Biochemist: Which surface does this minibinder cover on its target, a cupin domain-containing protein from Pseudonocardia sp.?

The target sequence: SGAASLHVARIAPGGTLGRHPTRQWQLFAVVEGAGWVAGPDDVRQPVEAGRAAVWKPGEEHSAGSDAGMLVVIAQSDLPPI

The starting binder: DDFEITGVEVWSLTVSESELVEILKFLGFSKESDSEFKFQFSEEVLKAILKNGKPVPFDFPKTKIDF

Here is the predicted structure of the unmutated complex.
Amino acid sequence: SGAASLHVARIAPGGTLGRHPTRQWQLFAVVEGAGWVAGPDDVRQPVEAGRAAVWKPGEEHSAGSDAGMLVVIAQSDLPPI
Amino acid sequence: DDFEITGVEVWSLTVSESELVEILKFLGFSKESDSEFKFQFSEEVLKAILKNGKPVPFDFPKTKIDF
């Protein structure tokens, strides 16, 4: 609580992060490669390097990549930007 | 909350709120609209983030993942 986290995640080809709610504000930033994200409506949206998704506490989300991607994930009790 | 994770390796770092703000600022995040963000990163910044730790493999279903 009060602490934030940074994650660097390598999503291999065909890799996925299954649907679940975030406990904190979450920035999901694509650094390399391309893939998809889905928010509360469970509709996959394409994302690519240089783009990011933001989810509010409680929002269901998922992500994945057919070809692989490298992402930076920030989680915080405060909006990340 | 349990959810499926396949093919993902993770490196994690706990930071303060102020450190996070400085890191995001350094990465060059900007808001293009209320629903759209972009950023411009450098390889030097990414390498510095990765040097603070190493990827943490996740093993379904033994690990609860909070992102």
């Amino acid at each position: 609580s009060g602490a934030a986290s940074l994650h660097v995640a390598r999503i291999a080809p065909g890799g996925t992060l299954g649907r679940h709610p975030t406990r904190q504000w979450q920035l999901f930033a694509v650094v390399e490669g391309a893939g998809w994200v889905a928010g509360p409506d469970d509709v996959r949206q394409p994302v690519e390097a240089g783009r990011a998704a933001v989810w509010k506490p409680g929002e269901e989300h998922s992500a994945g990549s057919d070809a692989g991607m490298l992402v930076v994930i920030a989680q915080s009790d405060l909006p990340p930007i | 909350d349990d959810f499926e994770i396949t093919g993902v390796e993770v490196w994690s770092l706990t930071v303060s709120e102020s450190e996070l703000v400085e890191i995001l600022k350094f990465l060059g995040f900007s808001k293009e609209s209320d629903s759209e963000f972009k950023f411009q990163f450098s390889e030097e910044v990414l390498k510095a983030i990765l040097k603070n730790g190493k990827p943490v493999p996740f093993d379904f279903p033994k690990t609860k993942i909070d992102f």

Structural biologist: It covers a largely hydrophobic stretch of beta strands, pairing backbone to backbone with the target between A4 and G18. All structures and binding outcomes here are computed predictions, with no assay behind them.

Biochemist: Binder V15 pairs with target A4, E17 hydrogen-bonds to target S76 and D77, and F39 lies against target A29 through V31. Would V15R+E17R+F39M leave binding unaffected?

Structural biologist: No, predicted binding drops. The candidate has no reliable placement, so contacts cannot say which substitution is responsible. The start remains the parent sequence.

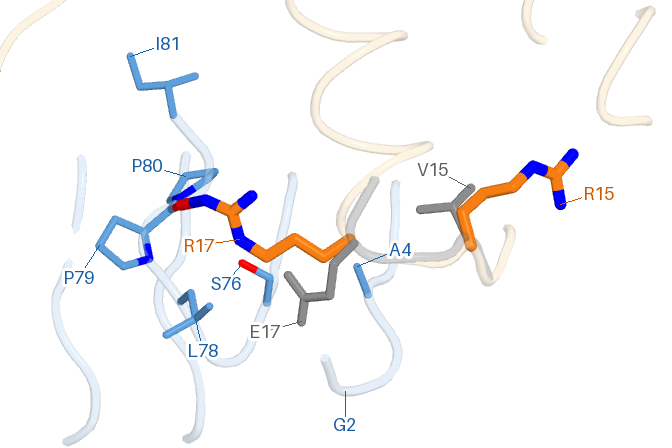
V15R and E17R near target A4, S76 and L78, with old side chains gray, new ones orange and target residues blue. The close-ups each come from a single predicted structure, whose polar contacts are dashed; some don't hold up in repeat predictions, and the text doesn't count them.

Biochemist: Binder S12 hydrogen-bonds to target H7, K38 grazes target G50 and R51, and E43 has no lasting contact. True or false: S12G+K38F+E43K outperforms the parent sequence.

Structural biologist: True, it is predicted to, and it becomes the parent sequence. F38 nestles among target V37, Q45, R51 and A53, K43 reaches target A49 and G50, and G12 gives up the hydrogen bond. Burying the new ring plausibly helps, though no substitution is isolated.

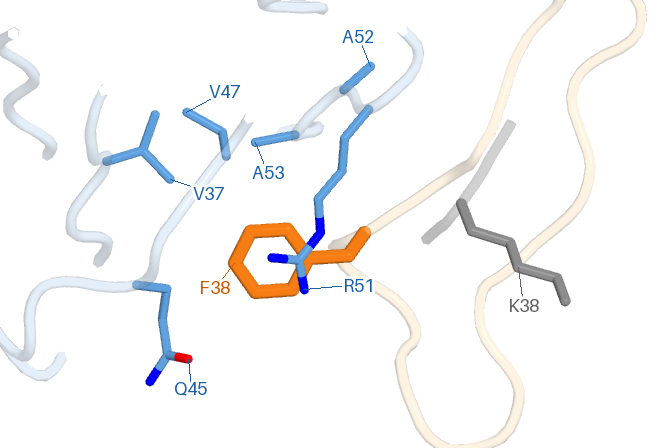
K38F among target V37, Q45, R51 and A53, with the old binder overlaid on the new pose.

Biochemist: Binder E17 bonds to target S76, E32 forms a salt bridge with target R51, and F67 sits among target H7, A9, L17 and I73. Does E17K+E32M+F67Y bring stronger binding?

Structural biologist: No, modelled binding weakens, and the pose is uncertain. Losing the salt bridge or putting a hydroxyl among greasy side chains could each be costly.

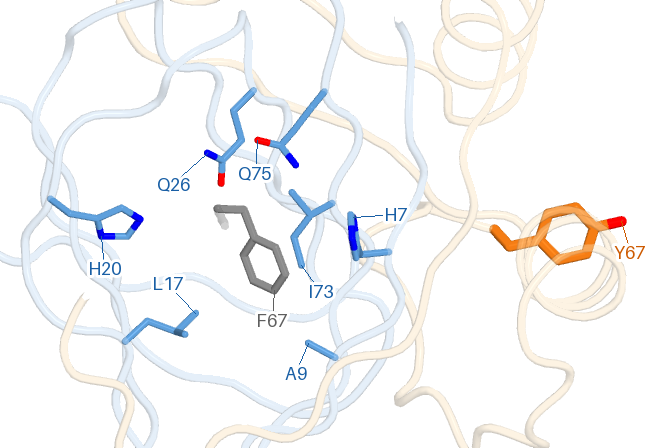
F67Y overlaid on the earlier pose, near target H7, A9, L17 and I73.

Biochemist: Binder I5 touches target L17, L24 meets target L27 and P80, and L46 meets target V31 and V72. Is I5Q+L24W+L46I likely to hurt?

Structural biologist: Yes, it is expected to hurt, and no dependable pose emerges. These hydrophobic contacts may not tolerate the added polarity, bulk or altered branching.

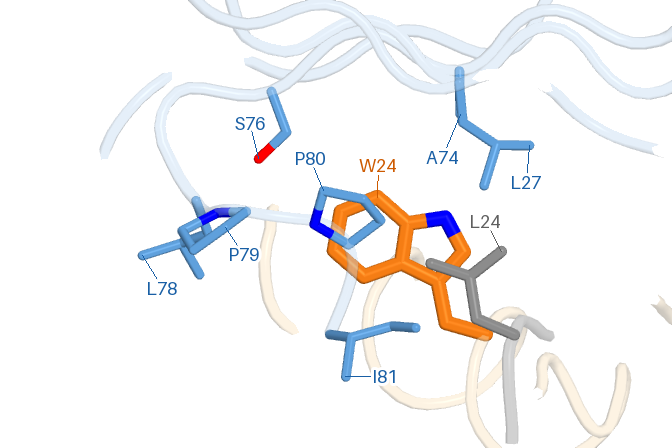
L24W near target L27, P80 and I81.

Biochemist: Binder E17 still bonds to target S76, and F29 rests on target L27 and I81. What happens to affinity with E17K+F29V?

Structural biologist: Predicted affinity falls. With no trustworthy structure, both the charge reversal and the lost ring are possible causes.

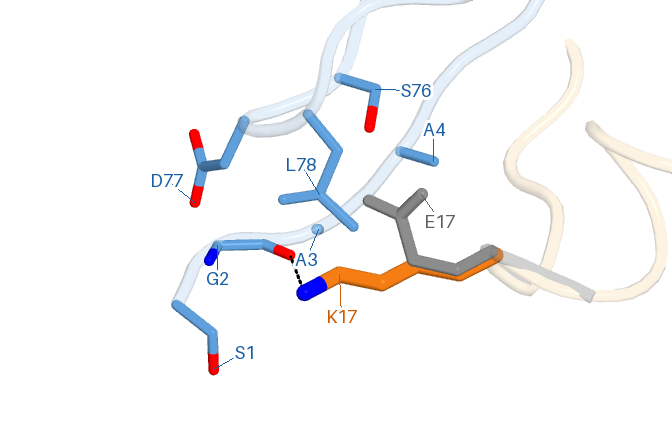
E17K near target G2, S76 and D77.

Biochemist: Binder T6 pairs with the backbone of target T16, while W11 both pairs with and leans on target V8. Is it true that T6K+W11G leaves binding unchanged?

Structural biologist: No, computed binding rises, and both substitutions carry forward. The backbone bonds survive, suggesting that neither old side chain is essential. The contacts don't clearly explain the gain.

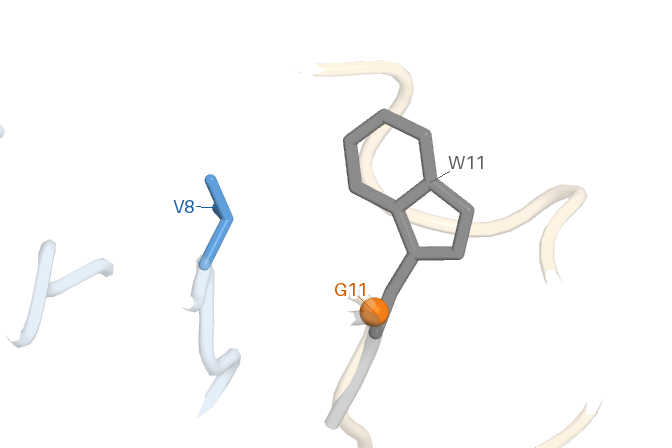
W11G beside target V8.

Biochemist: Binder L24 contacts target L27, P80 and I81. F39 now pairs with target A52 and lies against target V54 and I81. True or false: L24I+F39L beats the parent sequence.

Structural biologist: False, it is predicted to underperform badly. I24 loses target I81, while L39 keeps the same partners. Leucine may fill that space less fully than a ring, but either substitution could contribute.

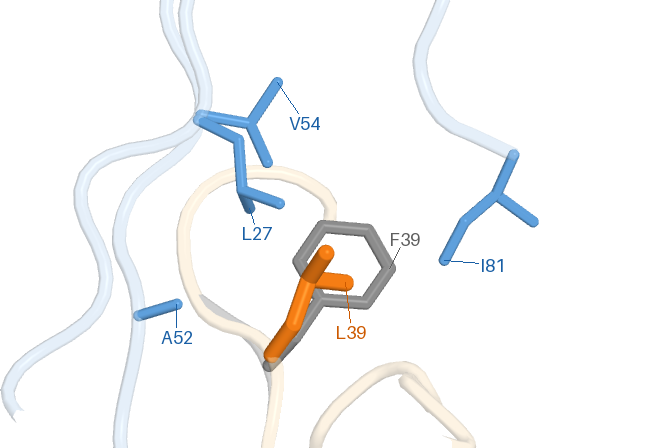
F39L near target A52, V54 and I81.

Biochemist: Binder L13 pairs with target L6, and V15 lies along target A4 and S5. Does L13K+V15I strengthen binding?

Structural biologist: Yes, stronger binding is predicted, making this the parent sequence. Both positions keep their contacts, so the cause is unclear. Isoleucine might cover the small target residues a little more fully.

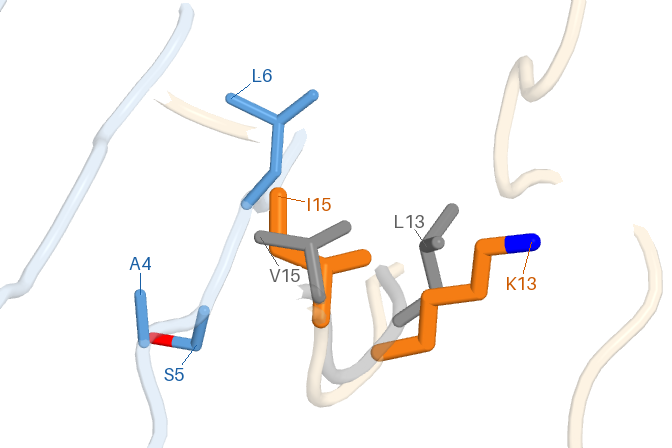
L13K and V15I alongside target A4, S5 and L6.

Biochemist: Binder I5 touches target L17, and G53 has no stable partner. Could you tell me whether I5V+G53Y is likely to harm the interaction?

Structural biologist: No harm is predicted; it stays about the same, and the parent sequence stands. V5 still reaches target L17, and Y53 meets target L6 without evident net benefit.

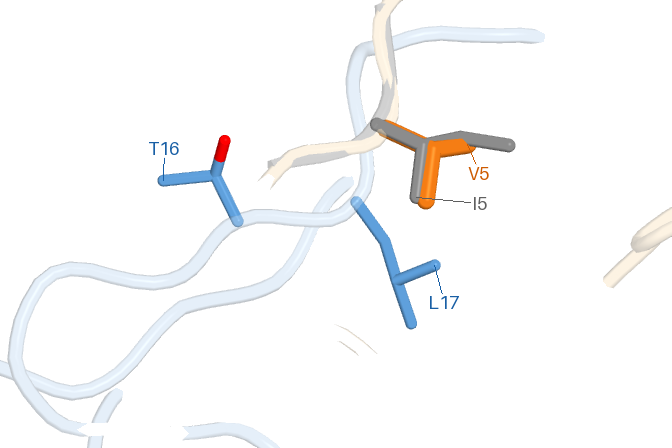
I5V beside target T16 and L17.

Biochemist: Binder F37 rests on target A53, F39 rests on target V54 and I81, and G53 is free. How does affinity respond to F37Y+F39L+G53Y?

Structural biologist: Modelled affinity falls sharply. Y37 and L39 keep their backbone bonds but lose target A53 and I81, respectively. Y53 touches target L6, apparently too little to offset the looser packing.

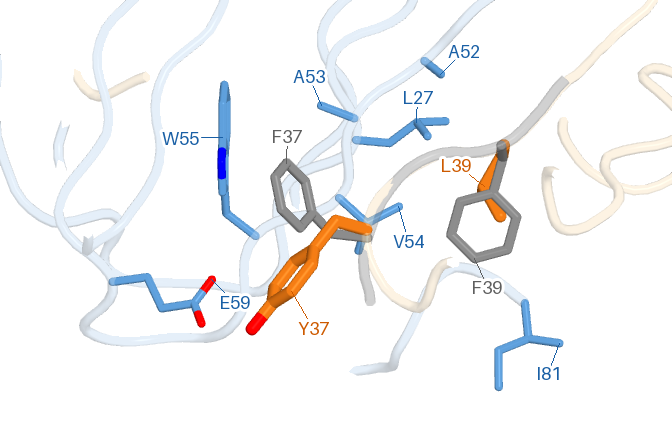
F37Y and F39L near target A53, V54 and I81.

Biochemist: Binder L50 covers target V31 and V72, and F58 touches target V8. Would binding be unaffected by L50V+F58L?

Structural biologist: No, it is predicted to drop. V50 shifts to target V8, and L58 to target L6. The smaller side chains probably cover this hydrophobic patch less well.

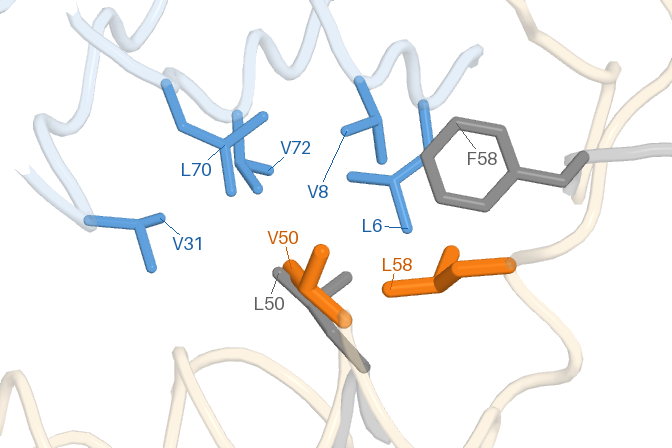
L50V and F58L near target L6, V8, V31 and V72.

Biochemist: Binder F39 contacts target V54 and I81, whereas G53 and P55 make no consistent contact. True or false: F39L+G53Y+P55L outperforms the parent sequence.

Structural biologist: False, its computed binding is far worse. L55 reaches target L6, Y53 finds no partner, and L39 keeps its neighbours. Binder L24 and F29 lose target L27 and I81, respectively, hinting at a loosened hydrophobic cluster.

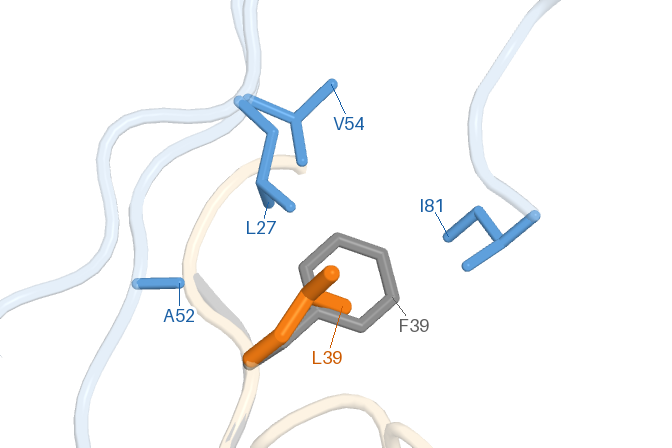
F39L among target L27, A52, V54 and I81.

Biochemist: With binder I5 on target L17, and F39 on target V54 and I81, does I5V+F39L give stronger binding?

Structural biologist: No, predicted binding weakens greatly, although both residues retain their partners. I5V appears harmless alongside G53Y, and every F39L candidate fares far worse, so F39L is the likely cause. Reaching the same neighbours seemingly cannot replace the ring's broad surface.

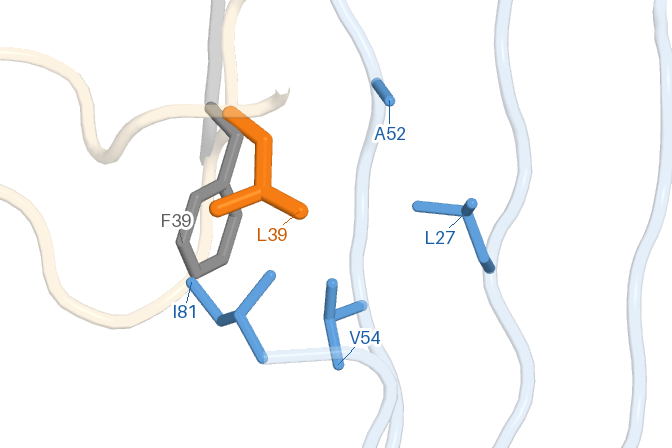
F39L facing target V54 and I81.

Biochemist: Binder E17 bonds to the backbone of target D77, L20 touches target A4 and A74, and F38 spans target V37, Q45, V47, R51 and A53. Is E17D+L20V+F38L likely to hurt?

Structural biologist: Yes, severely in the prediction. D17 bonds to target G2 instead, still near the target's negative D77. V20 loses target A74, and L38 keeps only target Q45 and A53. All three shrink, so lost reach is a plausible explanation.

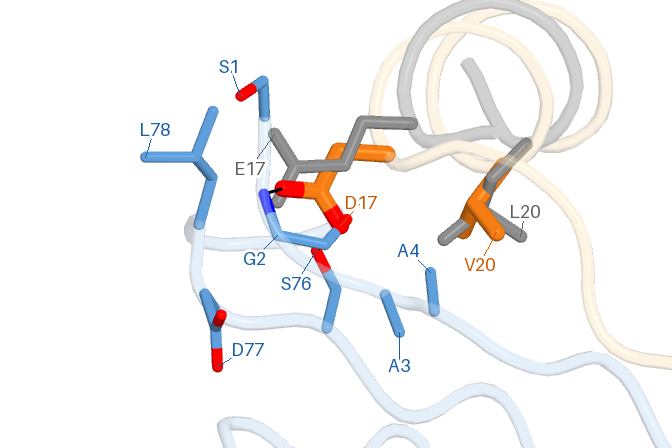
E17D and L20V near target G2, A4, D77 and L78.

Biochemist: Binder G11 and K13 pair with the backbones of target V8 and L6. What does G11N+K13P do to affinity?

Structural biologist: Expected affinity falls steeply. N11 keeps its pairing, but P13 only brushes target L6. Proline has no amide hydrogen to donate and probably disrupts the strand, though it isn't tested alone.

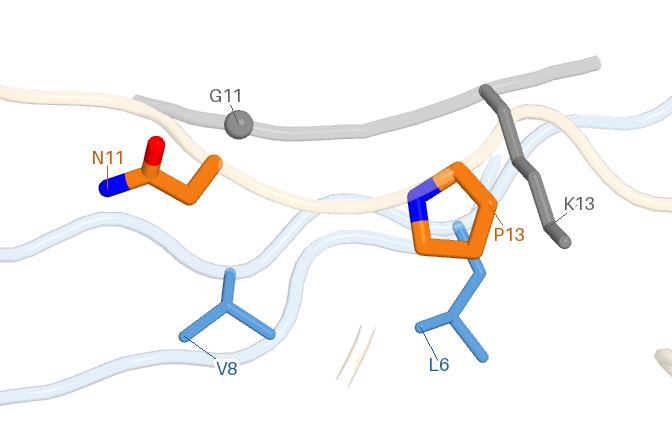
G11N and K13P beside target V8 and L6.

Biochemist: Binder F3 lies on target L17, G18 and H20, E9 pairs with target R10, and F37 covers target A53. Is it true that F3Y+E9R+F37Q leaves binding as it is?

Structural biologist: No, predicted binding drops a great deal, with no credible pose to inspect. Losing the ring at binder position 37, or placing a positive charge near target R10, might contribute.

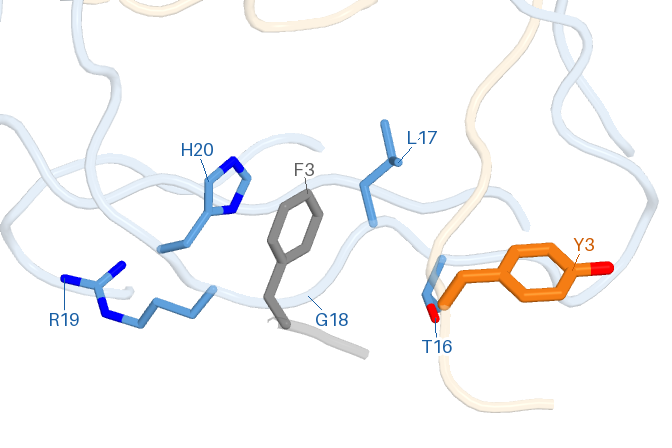
F3Y overlaid on the earlier pose, near target L17, G18 and H20.

Biochemist: Which design comes out best?

Structural biologist: The one carrying T6K+W11G+S12G+L13K+V15I+K38F+E43K. It is predicted to bind far better than the start, with a confidently modelled interface.

Its sequence: DDFEIKGVEVGGKTISESELVEILKFLGFSKESDSEFFFQFSKEVLKAILKNGKPVPFDFPKTKIDF

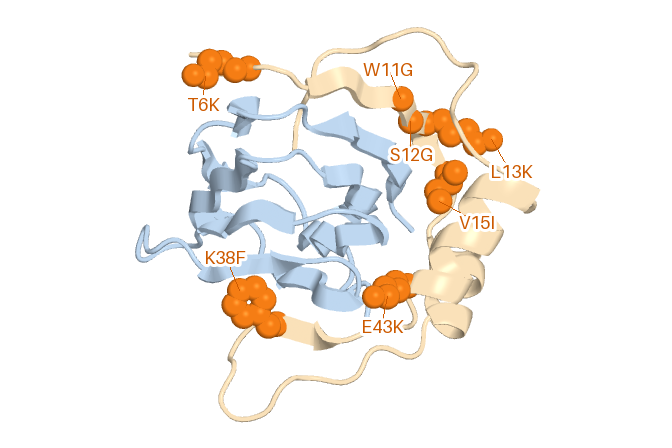
The final complex, with the target pale blue, the binder pale orange and side chains that differ from the start as orange spheres.

Biochemist: So what does this target want from a binder?

Structural biologist: The predictions favor backbone pairing along two edges, with hydrophobic cover between them. Binder positions 9, 11, 13 and 15 pair with target R10, V8, L6 and A4. Glycine at 11, lysine at 13 and isoleucine at 15 all fit, but proline at 13 looks best avoided.

On the other edge, binder F37, F39 and F41 pair with target V54, A52 and G50, while F38 spreads over the patch around target V37 and A53. The predictions favor phenylalanine here, most clearly over leucine at 39.

They also favor keeping binder leucines 20, 24, 46 and 50, the rings of F3, F29, F58 and F67, and the polar contacts of E17 and E32, though that evidence comes from combined substitutions. Avoid shrinking those hydrophobic side chains or making them polar, and don't count on an extra contact with target L6 to compensate.